# Designing a nanobody against a DUF1902 domain-containing protein

The target is a DUF1902 domain-containing protein from Gammaproteobacteria.

Target sequence: MKKTFNLDHPKIKVPRVVDSVKHEIRKFLKKERKKPLPSDTKYWGFDCRCGQSEEAAAVVELPLLMETIDDLVANNVMTIYVEITAKAVKVEDSPR

Starting nanobody, numbered sequentially rather than by an antibody scheme: EVQLVESGGGLVQAGGSLRLSCVASGINIGDDRFAWYRQPPGNERDWVATIVAGDTSYADSVKGRFTVSRDNAKNTLYLQMNSLEPEDTATYYCWDQEDVIWGQGTLVTVSS

Here is the predicted structure of the unmutated complex.
Amino acid sequence: MKKTFNLDHPKIKVPRVVDSVKHEIRKFLKKERKKPLPSDTKYWGFDCRCGQSEEAAAVVELPLLMETIDDLVANNVMTIYVEITAKAVKVEDSPR
Amino acid sequence: EVQLVESGGGLVQAGGSLRLSCVASGINIGDDRFAWYRQPPGNERDWVATIVAGDTSYADSVKGRFTVSRDNAKNTLYLQMNSLEPEDTATYYCWDQEDVIWGQGTLVTVSS
């Protein structure tokens, strides 16, 4: 996923739009996790970047992604870029 | 609404044992990927253990001492911690990949 979300909706309040963004992210992760695993893979992991734009986005560990979105919203950021890339995590790798 | 609630933390002497629980509500934990993390005082949150489908993995610092498990009938994840050391002192969190959600944490203090 490489997507910019606009939180400034003419009819929907920001907390509801944020809930919709988080729901879309969860739905994407669930779909990607269910893809068939390569033979030497234990599970699907995810590399994330998040920020107010693609250029400003920073690397974020998946466990911190939703908190990072909330922090941006608390600082009145109204456009949020989210990048999520699936990676095959092997048994001998340092899994997370 | 999905929630994770950790419990079972406390004060224990070095060499002792504790079992932490993480009760999930609003979801069935099923075969989903769950993890335990810990945050030592004044430090960042560190990965401890993962369970996904029946497979488990552990940080090197806890291998052989900690065991993660799940009980789907109780919708609960466990972390059995044996041979505890002072460096295991931290707030322990469970984490759910499917909903990208944390519990509130439970404090474990290991005294020498």

All structures and binding effects here are computed rather than measured, and they may be mistaken.

## CDR1 and the middle of CDR3

Design 1. The starting nanobody has no reliably modelled position on the target, so its CDR1 residue Asp32 has no assigned contacts. What does Asp32Asn do?

Result: The edit is predicted to be neutral, and the starting design stays. The binding mode remains uncertain, which suggests that this negative charge is not the only obstacle, if it is one at all.

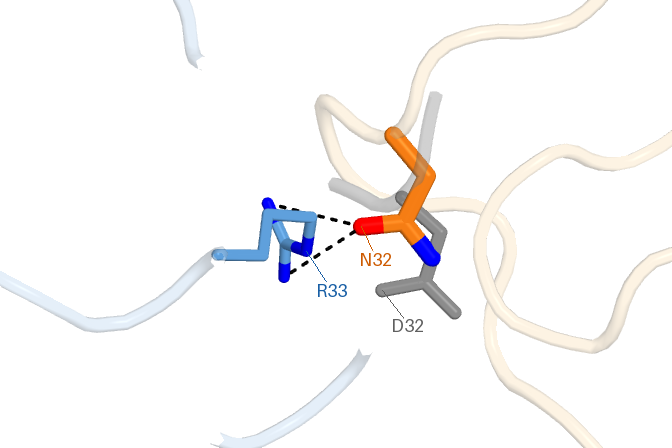
Asp32Asn is shown near target Arg33, with the old side chain in gray, the new one in orange and the target residue in blue. Only one of the repeated predictions is pictured each time, with dashes for its possible hydrogen bonds; a bond that most other predictions lack is treated as absent in the text.

Design 2. Binder Gln97 and Glu98, in CDR3, also lack assigned contacts. What follows when Gln97Asp and Glu98Asn shorten both side chains and move the negative charge back one position?

Result: Predicted affinity increases, and this becomes the best design so far. A defined complex appears, in which both new residues hydrogen-bond through their backbones to Arg33, on a target helix. Asp97 also forms a salt bridge with that arginine, while Asn98 rests against it and adds a side-chain hydrogen bond. Gripping the arginine probably anchors the loop, although the gain cannot be assigned to either edit alone.

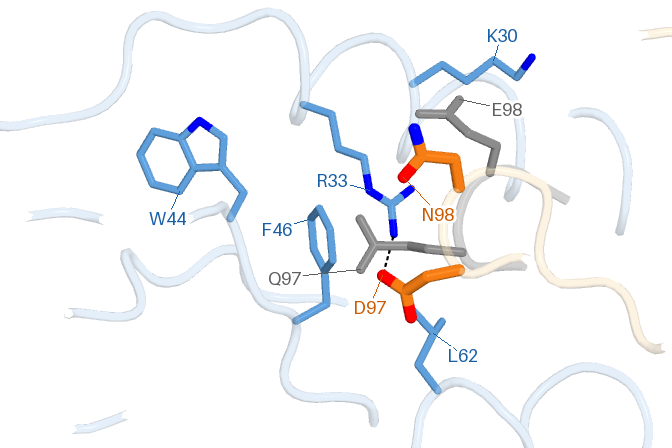
Gln97Asp and Glu98Asn are shown with target Lys30, Arg33, Trp44, Phe46 and Leu62.

Design 3. Binder Asn98 now lies against target Arg33 and hydrogen-bonds to it. How does Asn98Asp, a second acid beside that arginine, fare?

Result: The edit is computed to be unfavorable, so Asn98 stays. The nanobody can no longer be placed with confidence. One possible reason is that consecutive aspartates at binder positions 97 to 99 repel one another and distort the loop.

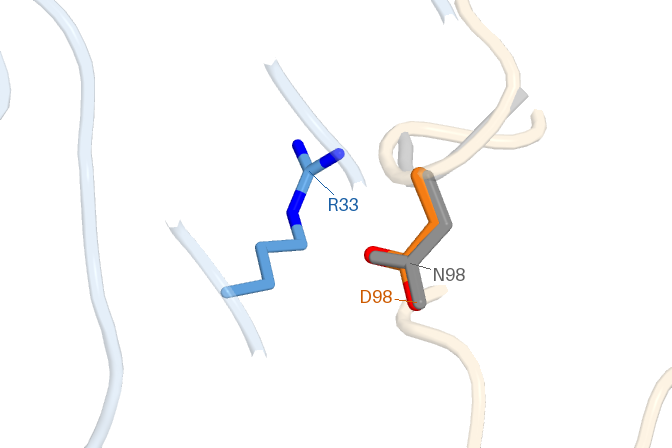
Asn98Asp is shown beside target Arg33.

## CDR2

Design 4. Binder Thr50 touches Arg96, the target's terminal residue, and binder Asp55 touches Lys42, on a target strand. What is the effect of Thr50Arg together with Asp55Thr?

Result: The pair is predicted to be strongly deleterious and is dropped. No dependable binding mode remains. Adding a positive charge and removing a negative one next to basic target residues plausibly causes repulsion, and the long arginine may also be crowded.

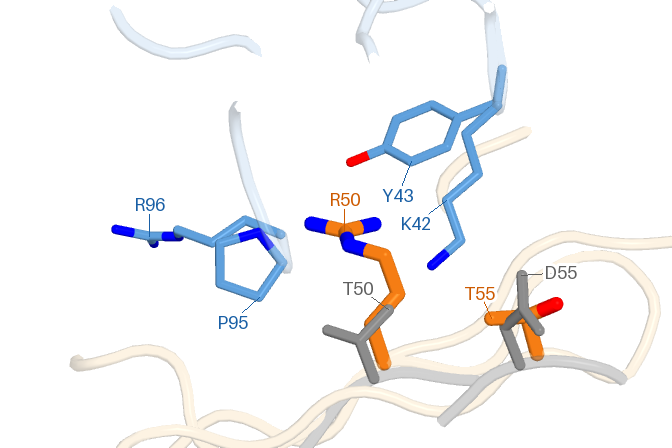
Thr50Arg and Asp55Thr appear with target Lys42, Tyr43, Pro95 and Arg96.

Design 5. Binder Val52 only grazes target Lys42. What happens with Val52Tyr?

Result: This edit is predicted to be beneficial and is carried forward. Tyr52 lies against target Lys42 and Tyr43, probably because its ring spans a gap that valine cannot. Elsewhere, the binder's own Arg33 gains a hydrogen bond to target Tyr43, while binder Asn98 loses its side-chain hydrogen bond to target Arg33.

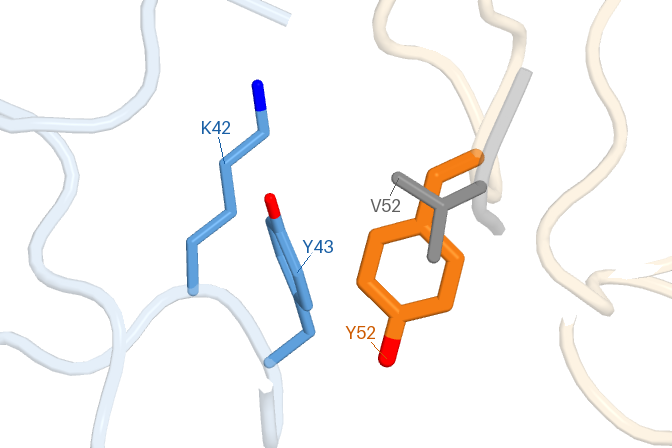
Val52Tyr is shown with target Lys42 and Tyr43.

## CDR3 and the binder's Arg33

Design 6. Binder Asn98 still hydrogen-bonds through its backbone to target Arg33. What does Asn98Pro do?

Result: Predicted affinity decreases sharply, and Asn98 is kept. The modelled complex becomes unreliable. Proline restricts backbone angles, so it may prevent the loop shape that reaches the arginine. Even a contact made by the backbone can depend on the side chain attached.

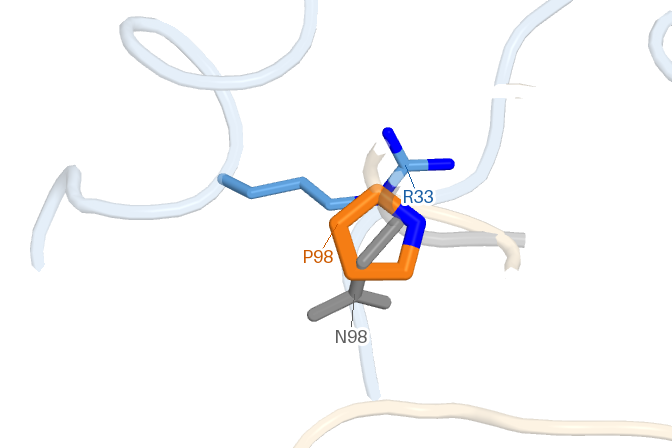
Asn98Pro is drawn next to target Arg33.

Design 7. Binder Arg33, in CDR1, rests on target Tyr43 and hydrogen-bonds to it. How does the design respond to Arg33Ser?

Result: The edit is predicted to be severely damaging and is discarded. The nanobody loses its defined placement. Serine can form hydrogen bonds, but it is probably too short to reach the tyrosine or cover its ring.

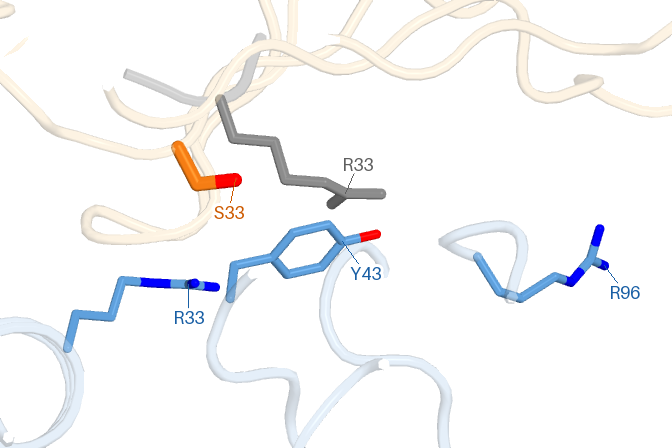
Binder Arg33Ser is shown with the target's Arg33, Tyr43 and Arg96.

Design 8. Binder Asp97 holds target Arg33 through a salt bridge and a backbone hydrogen bond. What comes of reversing its charge with Asp97Lys?

Result: The reversal is computed to be highly unfavorable, so Asp97 remains. There is no longer a convincing complex, most likely because attraction to the arginine has become repulsion.

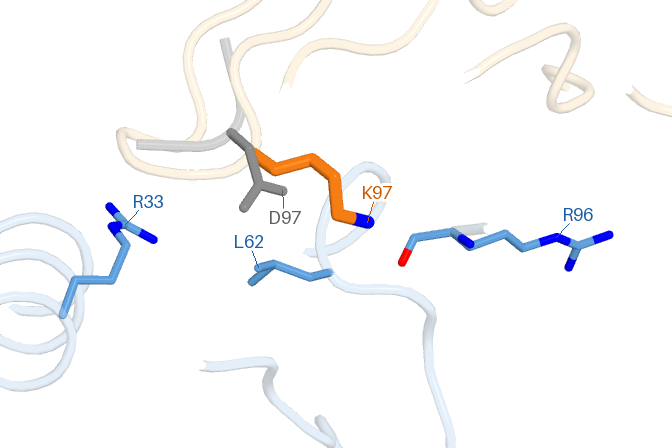
Asp97Lys appears with target Arg33, Leu62 and Arg96.

Design 9. Binder Trp95, at the start of CDR3, touches Leu62 and Pro63 on a target helix. What does the smaller aromatic ring of Trp95Tyr do?

Result: Predicted affinity increases greatly, making this the best design so far. Tyr95 keeps the contact with Pro63 but not with Leu62. Binder Val100 now meets target Pro63, and binder Ile101 meets target Arg26. Meanwhile, the salt bridge from binder Asp99 to target Lys30 disappears, as does the backbone hydrogen bond from Val100 to target Arg26. The smaller ring may let CDR3 settle differently, with new packing that outweighs the lost polar contacts.

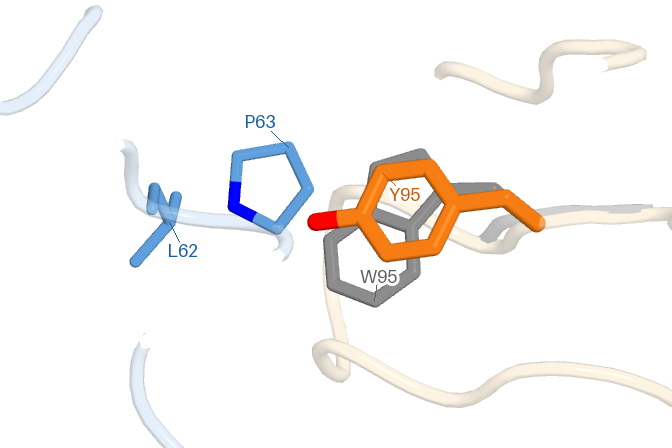
Trp95Tyr is shown with target Leu62 and Pro63.

Design 10. Binder Arg33 now hydrogen-bonds to the backbone of target Arg96 as well as engaging Tyr43, and binder Asp97 still pairs with target Arg33. What do Arg33Lys and Asp97Pro do together?

Result: They are predicted to be very damaging, and neither is kept. The binding mode becomes uncertain. Proline cannot form the salt bridge and constrains the loop, while lysine keeps arginine's charge without its flat hydrogen-bonding group. Either edit, or both, could be responsible.

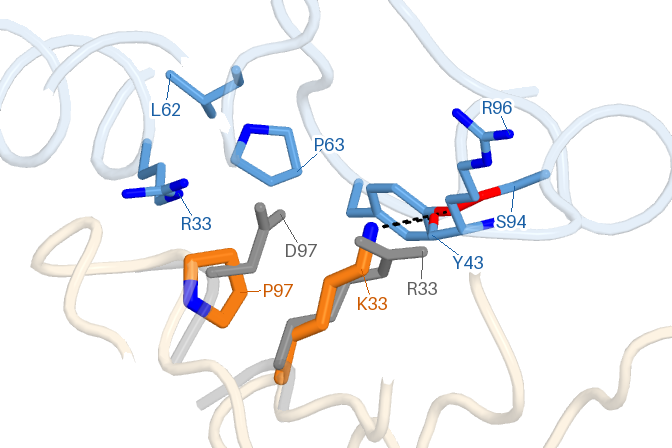
Binder Arg33Lys and Asp97Pro are shown among target residues including Arg33, Tyr43, Leu62 and Arg96.

Design 11. Binder Arg33 links target Tyr43 and Arg96, and binder Tyr95 sits against target Pro63. What if the two trade side chains through Arg33Tyr and Tyr95Arg?

Result: The exchange is predicted to be highly deleterious and is set aside. No trustworthy placement emerges, although the net charge is unchanged. A charged group may suit the nonpolar Pro63 poorly, and tyrosine may miss arginine's hydrogen bonds, but these effects cannot be separated.

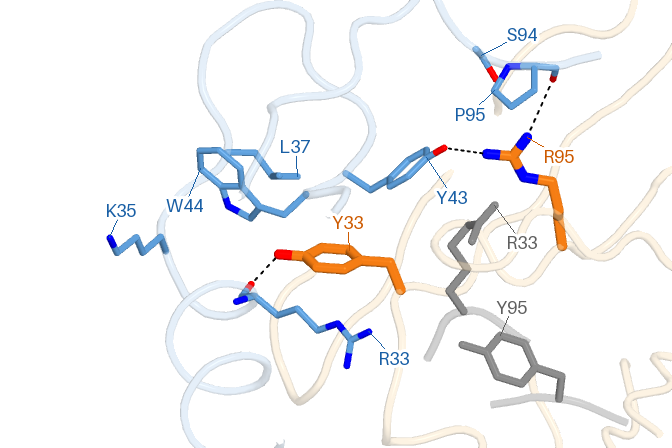
Binder Arg33Tyr and Tyr95Arg appear with target residues including Arg33, Tyr43, Trp44 and Pro95.

Design 12. Binder Asp97 has both a salt bridge and a backbone hydrogen bond to target Arg33. How does Asp97Glu, with the same charge on a longer side chain, compare?

Result: Predicted affinity decreases, and aspartate stays. Glu97 keeps the backbone bond but loses the salt bridge, and binder Arg33 ends up near the similarly charged target Lys42. The extra methylene apparently carries the acid out of position, so length seems to matter along with charge.

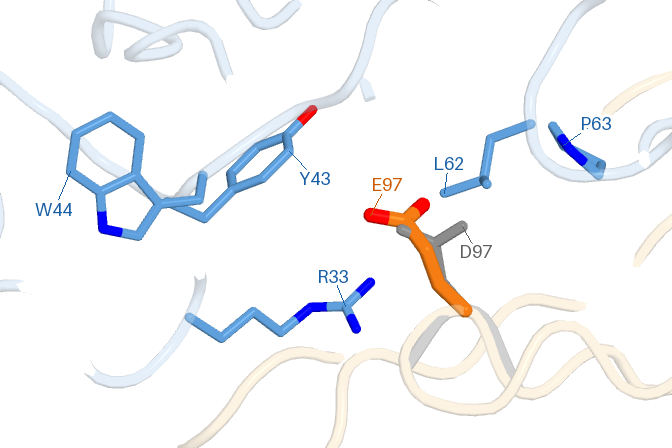
Asp97Glu is shown with target Arg33, Tyr43, Trp44, Leu62 and Pro63.

## CDR2, the far end of CDR3 and CDR1

Design 13. Binder Ala53, in CDR2, makes no consistent contact with the target. What does Ala53Gly change?

Result: The edit is predicted to be tolerated, with no clear gain, so Ala53 stays. Glycine has no lasting contact either, suggesting that the methyl group contributes little to the interface.

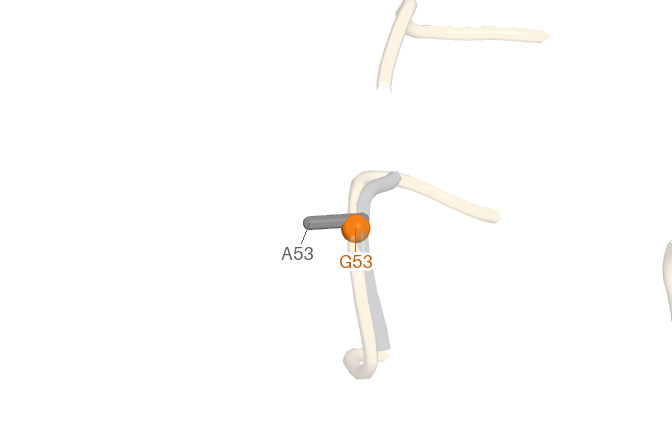
Ala53Gly is shown with no target residue near enough to draw.

Design 14. Binder Val100, in CDR3, nestles against target Leu62, Pro63 and Met66. What is the effect of Val100Asp?

Result: Predicted affinity decreases steeply, and valine is retained. The variant has no well-defined position on the target. Burying a carboxylate against this hydrophobic patch would strip away its water without supplying a partner, which likely explains the loss.

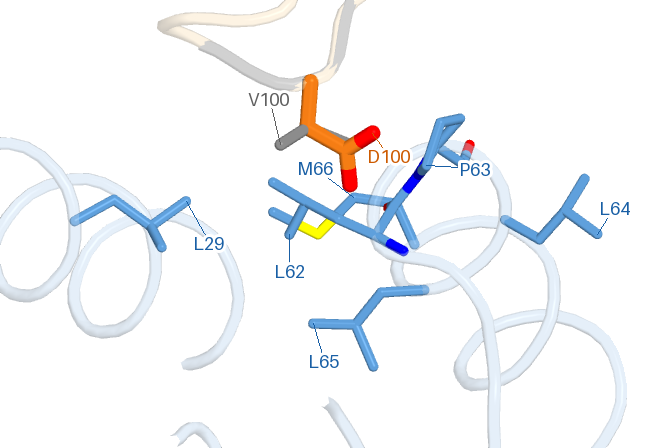
Val100Asp is laid onto the earlier design's pose, with target Leu29, Leu62, Pro63, Leu64, Leu65 and Met66.

Design 15. Binder Arg33 lies on target Tyr43 and hydrogen-bonds to both that residue and the backbone of target Arg96. How does Arg33Met, long but uncharged, fare?

Result: The edit is computed to be unfavorable and is not adopted. Met33 still touches Tyr43 but makes neither hydrogen bond, while binder Asp55 gains a salt bridge to target Lys42. Packing seems to replace only part of arginine's role, and the new salt bridge does not appear to cover the rest.

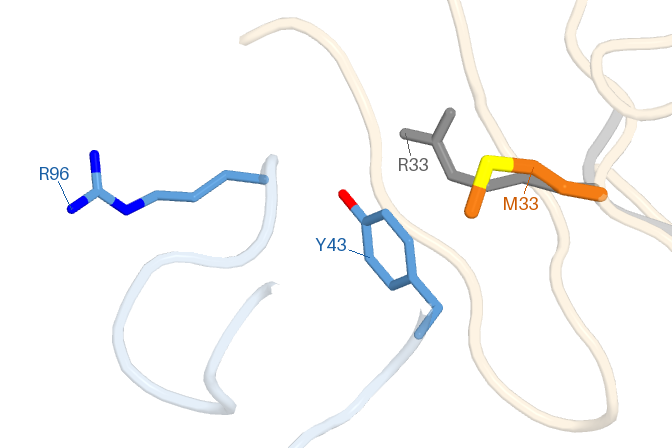
Binder Arg33Met is drawn with target Tyr43 and Arg96.

Design 16. Binder Ile101, in CDR3, leans on Arg26 in a target helix. What does trimming it by one carbon with Ile101Val do?

Result: The change is predicted to be neutral, and the best design so far keeps Ile101. Valine only brushes Arg26, so close packing here probably adds little.

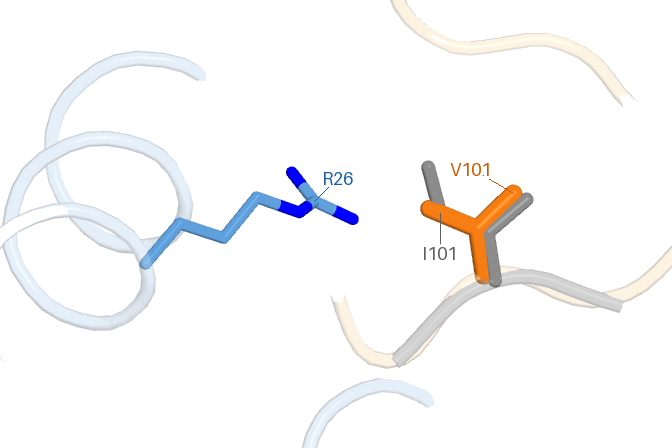
Ile101Val is shown beside target Arg26.

Design 17. Binder Arg33 engages target Tyr43 and Arg96, and binder Ile101 touches target Arg26. What happens when Arg33Trp and Ile101Tyr make both aromatic?

Result: The combination is predicted to be strongly deleterious and is dropped. Trp33 lies against target Tyr43 and Arg96 without arginine's hydrogen bonds, and Tyr101 still touches Arg26. Binder Asp55 gains a salt bridge to target Lys42, binder Asn98 a hydrogen bond to target Arg33, and binder Val100 a backbone hydrogen bond to target Arg26. Losing arginine's bonds may contribute, as with methionine, but the contacts do not explain so large a drop, and neither edit is tested alone.

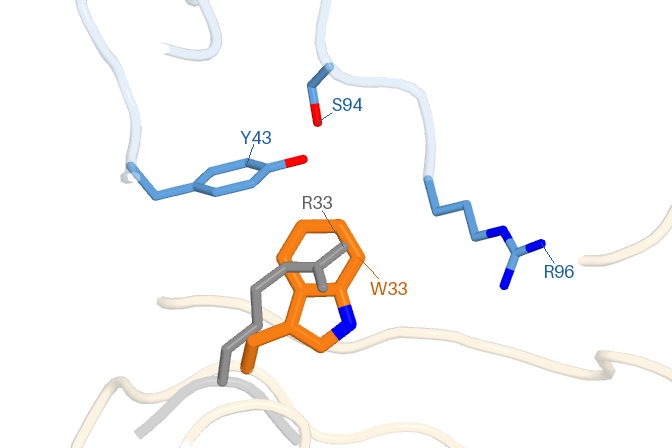
Binder Arg33Trp is shown with target Tyr43, Ser94 and Arg96.

## The whole interface

The best design overall is design 9, which carries Val52Tyr, Trp95Tyr, Gln97Asp and Glu98Asn. Its predicted binding is far better than that of the start, and its interface is modelled with confidence.

Final sequence: EVQLVESGGGLVQAGGSLRLSCVASGINIGDDRFAWYRQPPGNERDWVATIYAGDTSYADSVKGRFTVSRDNAKNTLYLQMNSLEPEDTATYYCYDDNDVIWGQGTLVTVSS

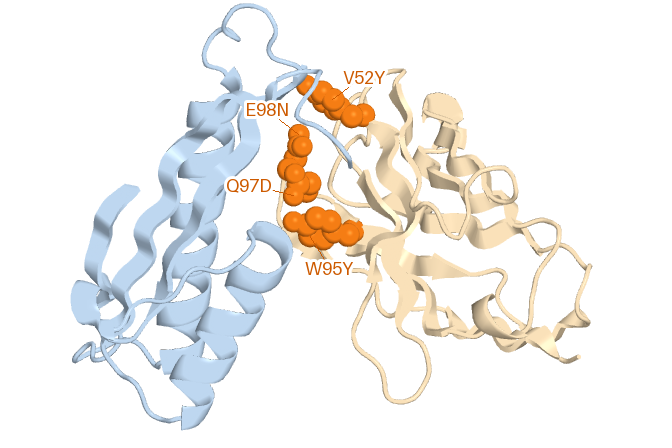
The final complex is shown with the target in pale blue, the binder in pale orange and the side chains that differ from the start as orange spheres.

At target Arg33, the predictions favor a short acid at binder position 97 followed by a neutral asparagine at 98. On the hydrophobic patch of target Leu62, Pro63 and Met66, they favor a nonpolar valine at binder position 100 and tyrosine over tryptophan at 95. The binder's framework Trp102 also rests on Pro63 and hydrogen-bonds to its backbone. Target Arg26 is met by the backbone of binder Asp99 and by Ile101.

At target Tyr43 and Arg96, the predictions favor arginine at binder position 33, which supplies both packing and hydrogen bonds, and a tyrosine at 52 that reaches Tyr43. Binder Trp47, Thr50 and Ser57 lie against target Arg96. Small edits at binder positions 53 and 101 are predicted to matter little.

The predictions argue against lengthening the acid or reversing the charge at binder position 97, placing aspartate or proline at 98, putting an acid at 100, or replacing the arginine at 33. On the evidence of one paired edit, they also disfavor making CDR2 more positive where it faces target Lys42 and Arg96.